The target is a prevent-host-death family protein from Micromonosporaceae.

Target sequence: MDVANFSDLVNKPRETLAGLTGARATAVRLHRRGGDADLMLTTAERYERDQVVVAAAARLLAELLRDVDALTGAQLRRVLQAVFAWSAFLDDEDLREFAGELTDTVRAAAELDNLAPVTTVIAAWRHSAEISADPELVKILTQPADDHGVIAAPDAA

Starting minibinder sequence: MTERQLGILAAYFERDARNEYREIKRNGATEGAEERYDAYSEAYELVREQLKGKPVNFPYKLKR

Here is the predicted structure of the unmutated complex.
């Protein structure tokens, strides 16, 4: 991906935009001073083409999960684990909660043309799955402890 | 506090917040359950933010 300063767009536009003409380079990242967010510059045609793909993918996902309550636990797990391998560490109840929130969020995001909430939902559930995936944490959570937050001795003794 | 100790605290808070969430979803809001959920989920988010250096949401969102 090509990266340029925003001022490069003003001062040397042909050179700055050269990355938009290659088949492999679809965008130029523009860095702005003062801690402002970077911008992404692309052609209108590529933006519109990418929007078609994003919209189709969002609608497909929403249709696959339309009646999440009607899916068996096995069907739901097969679908979600194919996309999110870490969801193997969610129990069946949590997996259904994740699926429901994901479905609701994808639907809302598609209507608002803003996918950021979807990434937030995915990250939050991945962190929960990471706890379940840590056998030492699971062991600690399932053993008695005398006081809160103190690391208990391993129960191997 | 060590990174490992913070991870253990996050796991405790996640468990407790999840249990309150599940109770509310299964049985409706009982006295104090939403307040405990808020306390545990906020504690989880504070500990995780310290671990990750950026905000981390608690996944089990209670709708109100």
């Amino acid at each position: 991906m090509d990266v340029a300063n925003f001022s490069d767009l003003v001062n040397k536009p042909r050179e700055t935009l050269a990355g938009l003409t290659g088949a492999r380079a679809t965008a130029v990242r523009l860095h702005r001073r003062g801690g402002d967010a970077d911008l992404m510059l692309t052609t209108a045609e590529r933006y519109e083409r990418d929007q078609v793909v994003v919209a189709a993918a969002a609608r497909l996902l929403a249709e696959l999960l339309r009646d999440v309550d009607a899916l068996t636990g096995a069907q739901l797990r097969r679908v979600l684990q194919a996309v999110f391998a870490w969801s193997a560490f969610l129990d069946d109840e949590d997996l259904r909660e994740f699926a429901g929130e994901l479905t609701d969020t994808v639907r809302a995001a598609a209507e608002l043309d803003n996918l950021a909430p979807v990434t937030t939902v995915i990250a939050a559930w991945r962190h929960s799955a990471e706890i379940s995936a840590d056998p030492e944490l699971v062991k600690i959570l399932t053993q008695p402890a005398d006081d809160h937050g103190v690391i208990a001795a391993p129960d191997a003794a | 506090m060590t990174e490992r100790q913070l991870g253990i605290l996050a796991a405790y808070f996640e468990r407790d917040a999840r249990n309150e969430y599940r109770e509310i979803k299964r049985n409706g809001a009982t006295e104090g359950a939403e307040e405990r959920y808020d306390a545990y989920s906020e504690a989880y988010e504070l500990v995780r933010e310290q671990l990750k250096g950026k905000p981390v949401n608690f996944p089990y969102k209670l709708k109100r």

Every structure and binding outcome described here is a computational prediction, and none has been measured in an assay.

What happens when the starting binder receives Q5E in its first helix and Y60L in its C-terminal loop?

Predicted binding is improved. Position 5 has no stable contact before or after. Leucine gives up the tyrosine's hydrogen bond to target D94, stays against target W125 and now also meets E97. Binder R18 gains a salt bridge to D94 and a hydrogen bond to target S128, while binder R48 pairs with target E130. Binder A11, N57 and K63 loosen their hold on target I131, T120 and D104, respectively. The smaller leucine may free D94 for R18, though neither mutation is tested alone. Both carry forward, and this design becomes the parent, the best so far and the base for further mutations.

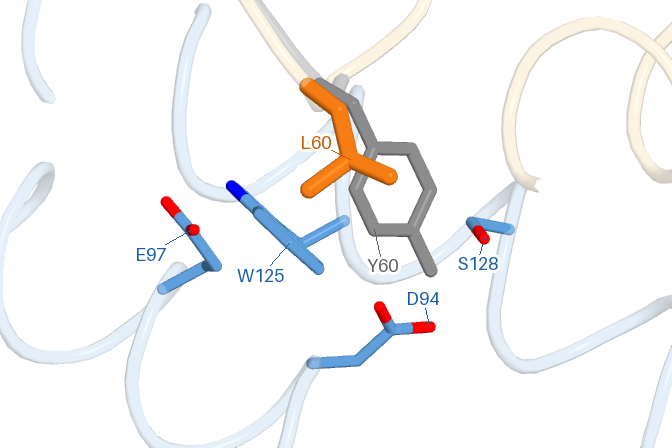
Y60L beside target D94, E97, W125 and S128, with the old side chain in gray, the new one in orange and target residues in blue. Here and below, any dashes link polar atoms that lie close in one sampled model; the description keeps to bonds found in a majority of the models.

How does this parent respond to E5A together with K63N, near the end of the loop?

Predicted binding is greatly reduced, and the binder cannot be placed reliably on the target. In the parent, E5 has no lasting partner and K63 only grazes target D104, so the contacts do not explain a loss this large.

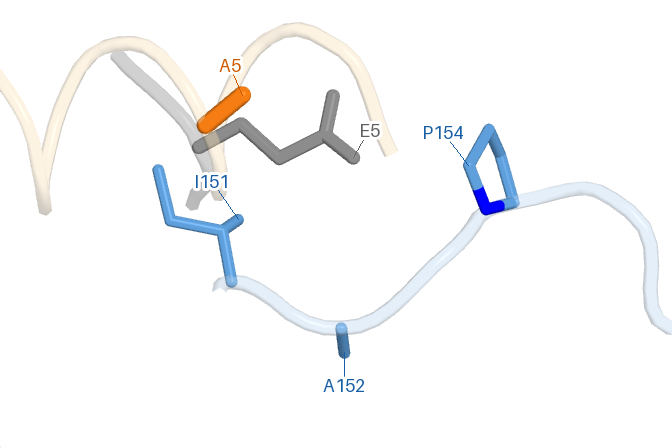
E5A, overlaid on the parent's pose, with target I151, A152 and P154.

What do R22Q in the first helix and K52P in the second do?

They sharply reduce predicted binding and leave the binder's position uncertain. The parent's R22 forms salt bridges with target D91, E93 and D94, an acidic patch whose charge glutamine cannot balance. Binder K52 lies against target H127, and proline would shorten that side chain and could distort the helix. Either mutation might be responsible.

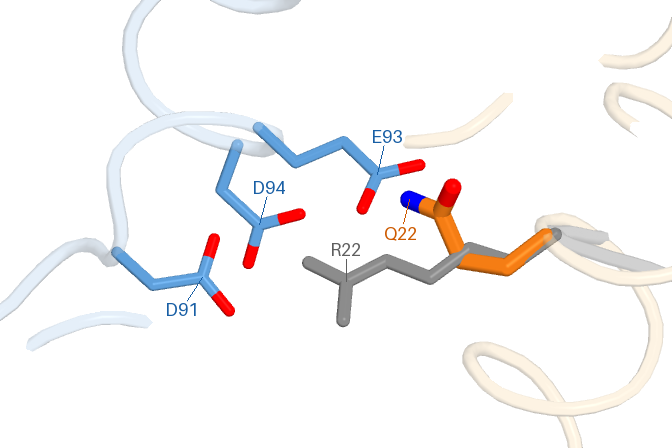
R22Q in the parent's pose, with target D91, E93 and D94.

Suppose the first helix takes two asparagines, I8N and R22N. What follows?

There is a large reduction in predicted binding, with no dependable bound structure. Binder I8 makes a hydrophobic contact with target I140 in the parent, a role poorly suited to polar asparagine. R22N again removes the positive charge facing the acidic patch, so the design probably weakens two separate parts of the interface.

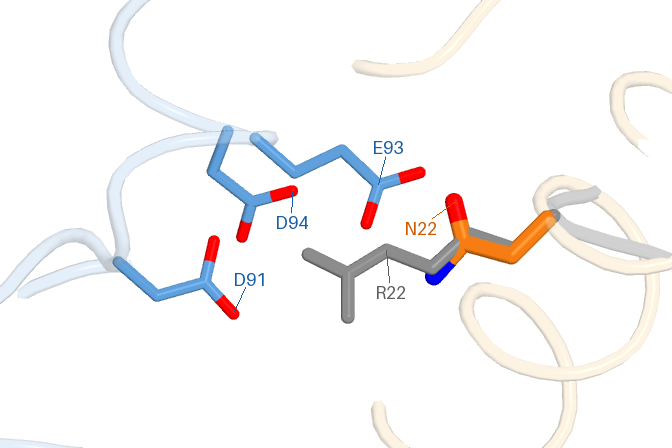
R22N superimposed on the parent's pose, near target D91, E93 and D94.

How does a design with R4H and R26I, at opposite ends of the first helix, compare with the parent?

Its predicted binding is much reduced, and no clear binding mode emerges. The parent's R4 forms a salt bridge with target E136, and its R26 with target E93. Histidine is mostly neutral and isoleucine is nonpolar, so lost charge pairing is a plausible cause.

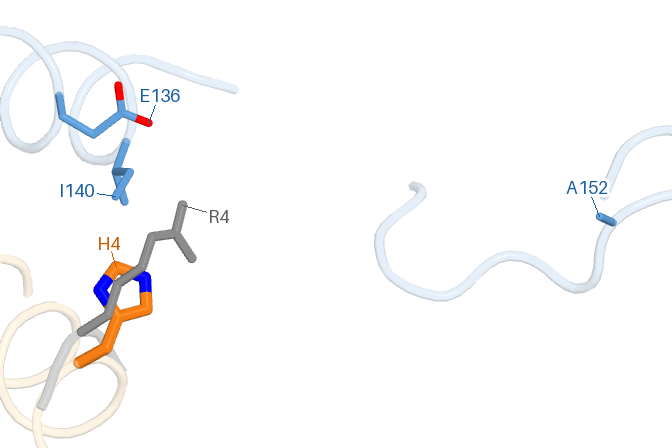
R4H with target E136, I140 and A152.

What is the effect of R48H in the second helix plus L60V in the loop?

Predicted binding is strongly reduced, leaving the new contacts unknown. In the parent, R48 hydrogen-bonds to the backbone of target H127, pairs with E130 and rests against I131, while binder L60 covers target E97 and W125. Both replacements are shorter and may fail to reach these partners.

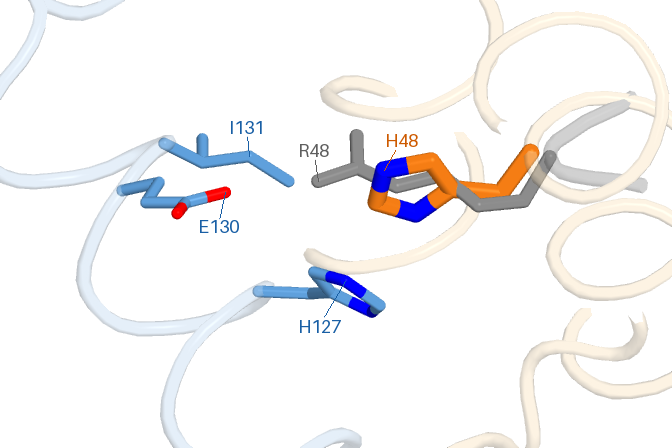
R48H beside target H127, E130 and I131.

What if the mutations are E14V in the first helix and P59L in the loop?

The pair reduces predicted binding by a wide margin, and the complex is poorly defined. Valine cannot reproduce the hydrogen bond from binder E14 to target S128. Binder P59 fits against target A124, W125 and S128, and its rigid ring may also shape the loop in a way leucine cannot.

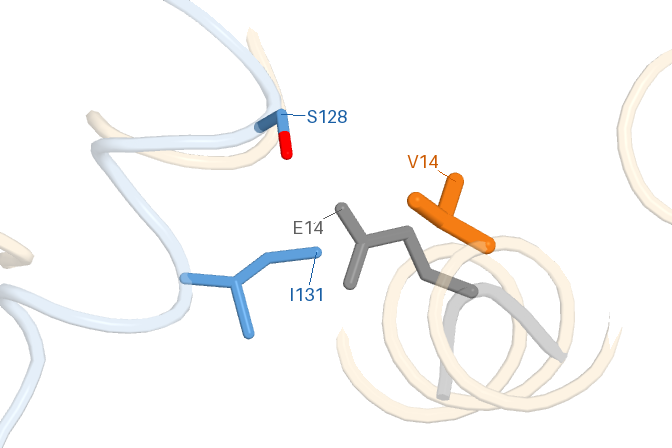
E14V, placed in the parent's pose, with target S128 and I131.

How do E5K and R26A, both in the first helix, affect the design?

Predicted binding is greatly reduced. Position 5 still holds no stable contact, alanine loses the salt bridge from R26 to target E93, and binder R48 slips off target I131. The missing bridge is the most direct explanation, but reversing the charge at position 5 could also matter.

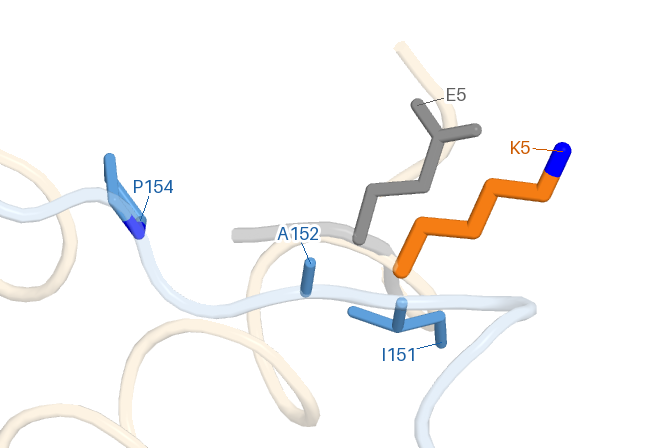
E5K with target I151, A152 and P154.

What comes of combining E14R and Y21Q along the same helix?

A steep reduction in predicted binding follows, and the binder sits differently on the target. The parent's E14 contacts target S128 and I131, whereas R14 forms a salt bridge with target E101. Binder Y21 lies against target E97 and hydrogen-bonds to it, whereas Q21 finds no regular partner. A new salt bridge need not make up for the arrangement it replaces.

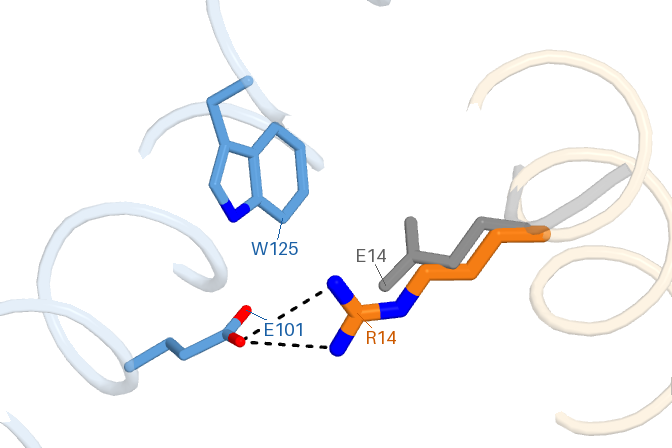
E14R with target E101 and W125, the parent overlaid on the new pose.

Where do R48N and L60R leave the design?

Predicted binding is far below the parent's, with no trustworthy placement of the binder. Asparagine lacks the reach and charge that R48 uses around target H127 and E130. Arginine at binder position 60 might seem to suit target E97, but it also brings a charge to the nonpolar contact with W125, which may favor leucine.

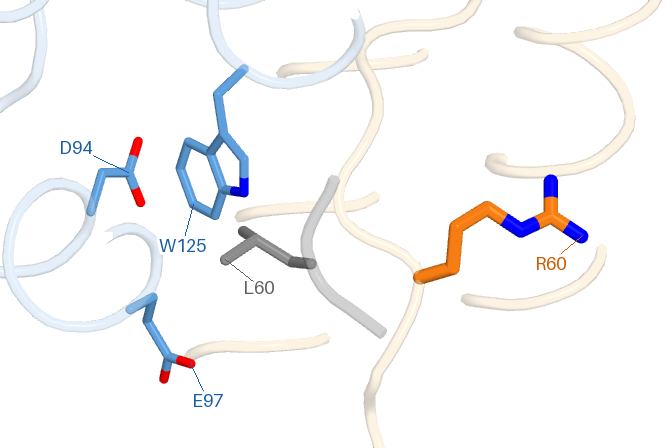
L60R in the parent's pose, beside target D94, E97 and W125.

What about G7N in the first helix with P59I in the loop?

Here predicted binding is severely reduced and the bound arrangement is unresolved. Binder G7 only brushes target L137, though adding a side chain could crowd that spot. Isoleucine keeps position 59 hydrophobic but lacks proline's ring, which may be needed for the fit against target A124 and W125.

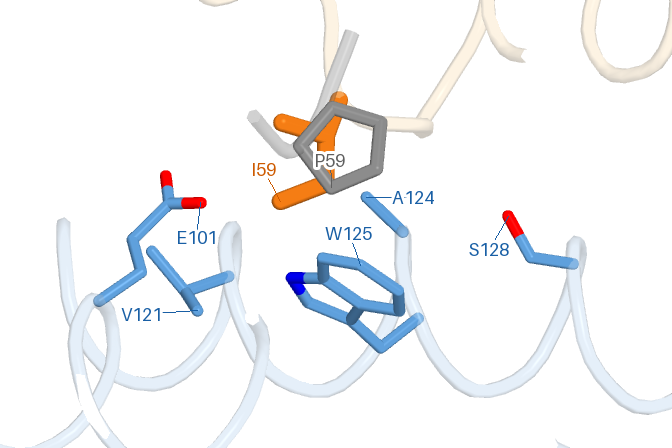
P59I among target E101, V121, A124, W125 and S128.

What happens when neighboring loop residues change together, as P59H and L60K?

The mutations greatly reduce predicted binding, and no convincing complex results. In the parent, P59 and L60 both press against target W125. Substituting a polar ring and a charged side chain probably disrupts this small hydrophobic cluster.

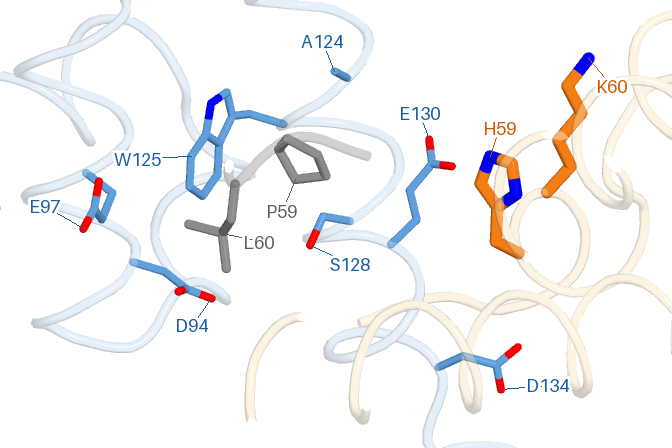
P59H and L60K overlaid on the parent's pose, with target residues including E97, A124, W125 and S128.

How does the first helix take R4Y and E14S?

Predicted binding is heavily reduced, without a settled position for the binder. Tyrosine cannot keep the salt bridge from R4 to target E136. Serine can form hydrogen bonds, but may be too short to reach target S128 and I131 as E14 does.

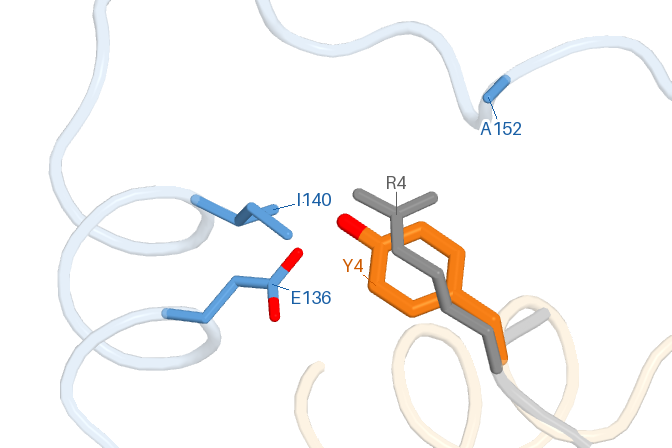
R4Y superimposed on the parent's pose, with target E136, I140 and A152.

What do two phenylalanines do, Y44F in the second helix and K63F in the loop?

They cause a large reduction in predicted binding and leave the interface uncertain. The parent's Y44 only skims target H127, S128 and I131, and its K63 is marginal at target D104. Such light contacts offer no clear explanation.

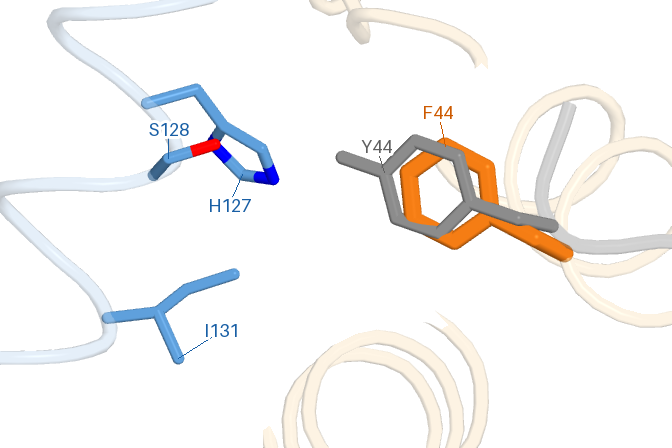
Y44F beside target H127, S128 and I131.

What results from replacing an arginine in each helix, with R22N and R48S?

Predicted binding is sharply reduced, and the new contacts cannot be assigned. Neither neutral residue can keep the parent's salt bridges, from R22 to target D91, E93 and D94 or from R48 to target E130. Every design lacking R22 fares poorly, which suggests it matters, although each carries a second mutation.

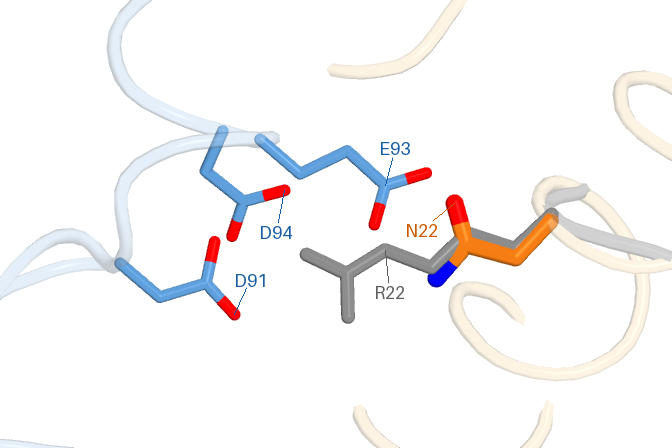
R22N, set in the parent's pose, facing target D91, E93 and D94.

How does the design fare with R48M in the second helix and N57H in the loop?

This pair improves predicted binding. Methionine gives up the arginine's hydrogen bond, salt bridge and contact with target I131, and instead lies against target H127. Binder H57 settles onto target T120, which asparagine only grazes. Elsewhere, binder E14 loses contact with target I131, and binder P59 with target S128.

A charge at position 48 is therefore dispensable in this setting. A long, flexible side chain may be what counts, which would fit the poor designs with histidine, asparagine and serine there, but their companion mutations could equally be at fault. The gain cannot be assigned to either mutation, and both carry forward into the new parent.

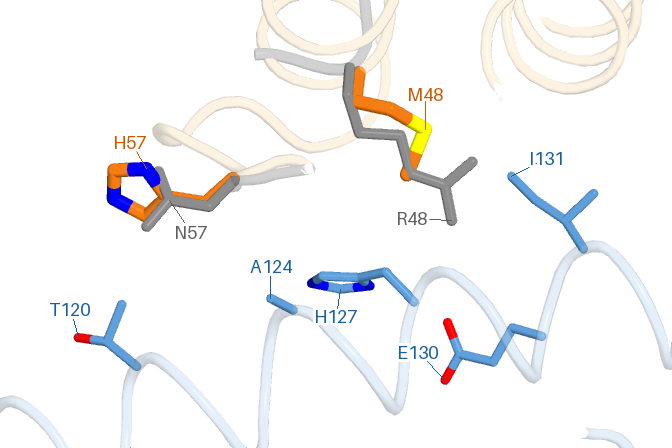
R48M and N57H with target T120, A124, H127, E130 and I131.

Starting from this parent, what do R18Q and K25Y in the first helix do?

Predicted binding is greatly reduced, and the binder has no reliable placement. The parent's R18 links two target helices, through a salt bridge to D94 and a hydrogen bond to S128. Shorter, neutral glutamine is unlikely to do both. Binder K25 is only in glancing contact with target E97, so R18Q is the likelier cause, though it is not isolated.

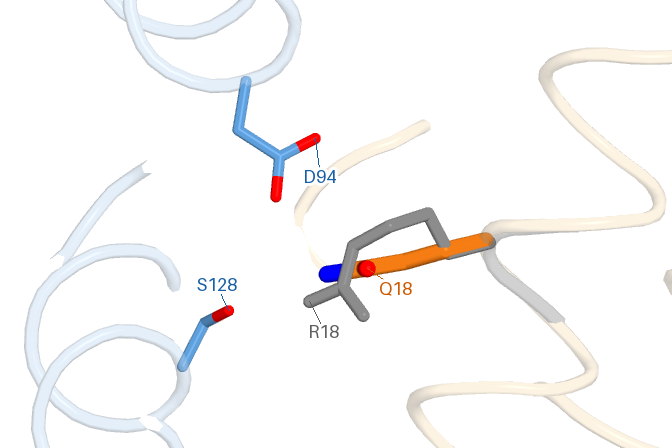
R18Q overlaid on the parent's pose, with target D94 and S128.

The best design overall carries Q5E, R48M, N57H and Y60L. Its predicted binding is greatly improved over the start, and its interface is modelled with confidence.

Final sequence: MTERELGILAAYFERDARNEYREIKRNGATEGAEERYDAYSEAYELVMEQLKGKPVHFPLKLKR

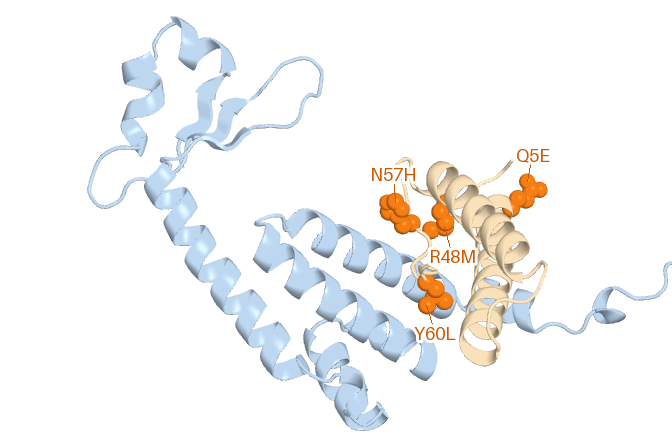
The whole final complex, with the target in pale blue, the binder in pale orange and side chains that differ from the start as orange spheres.

The predictions favor a binder that meets the target's acidic D91, E93 and D94 with long, positive side chains, here R18, R22 and R26. Along the same helix, binder E14 and Y21 supply hydrogen bonds to target S128 and E97, while binder I8, A11, Y12 and R15 cover the hydrophobic surface of target L137, I140 and L141.

Around target H127, they favor side chains with nonpolar surface to offer, as binder M48, K52 and V56 do, with K52 also pairing with target E130 and binder Y44 resting on target I131. In the loop, they favor proline at 59 and leucine at 60 against target W125, alongside H57 at target T120.

The changes to avoid appear to be neutralizing the arginines at the acidic patch, removing the hydrogen bond from E14, putting a short polar residue at 48, replacing P59, or placing valine or a positive charge at 60. Because the mutations all come in pairs, each of these preferences remains an inference about predicted binding.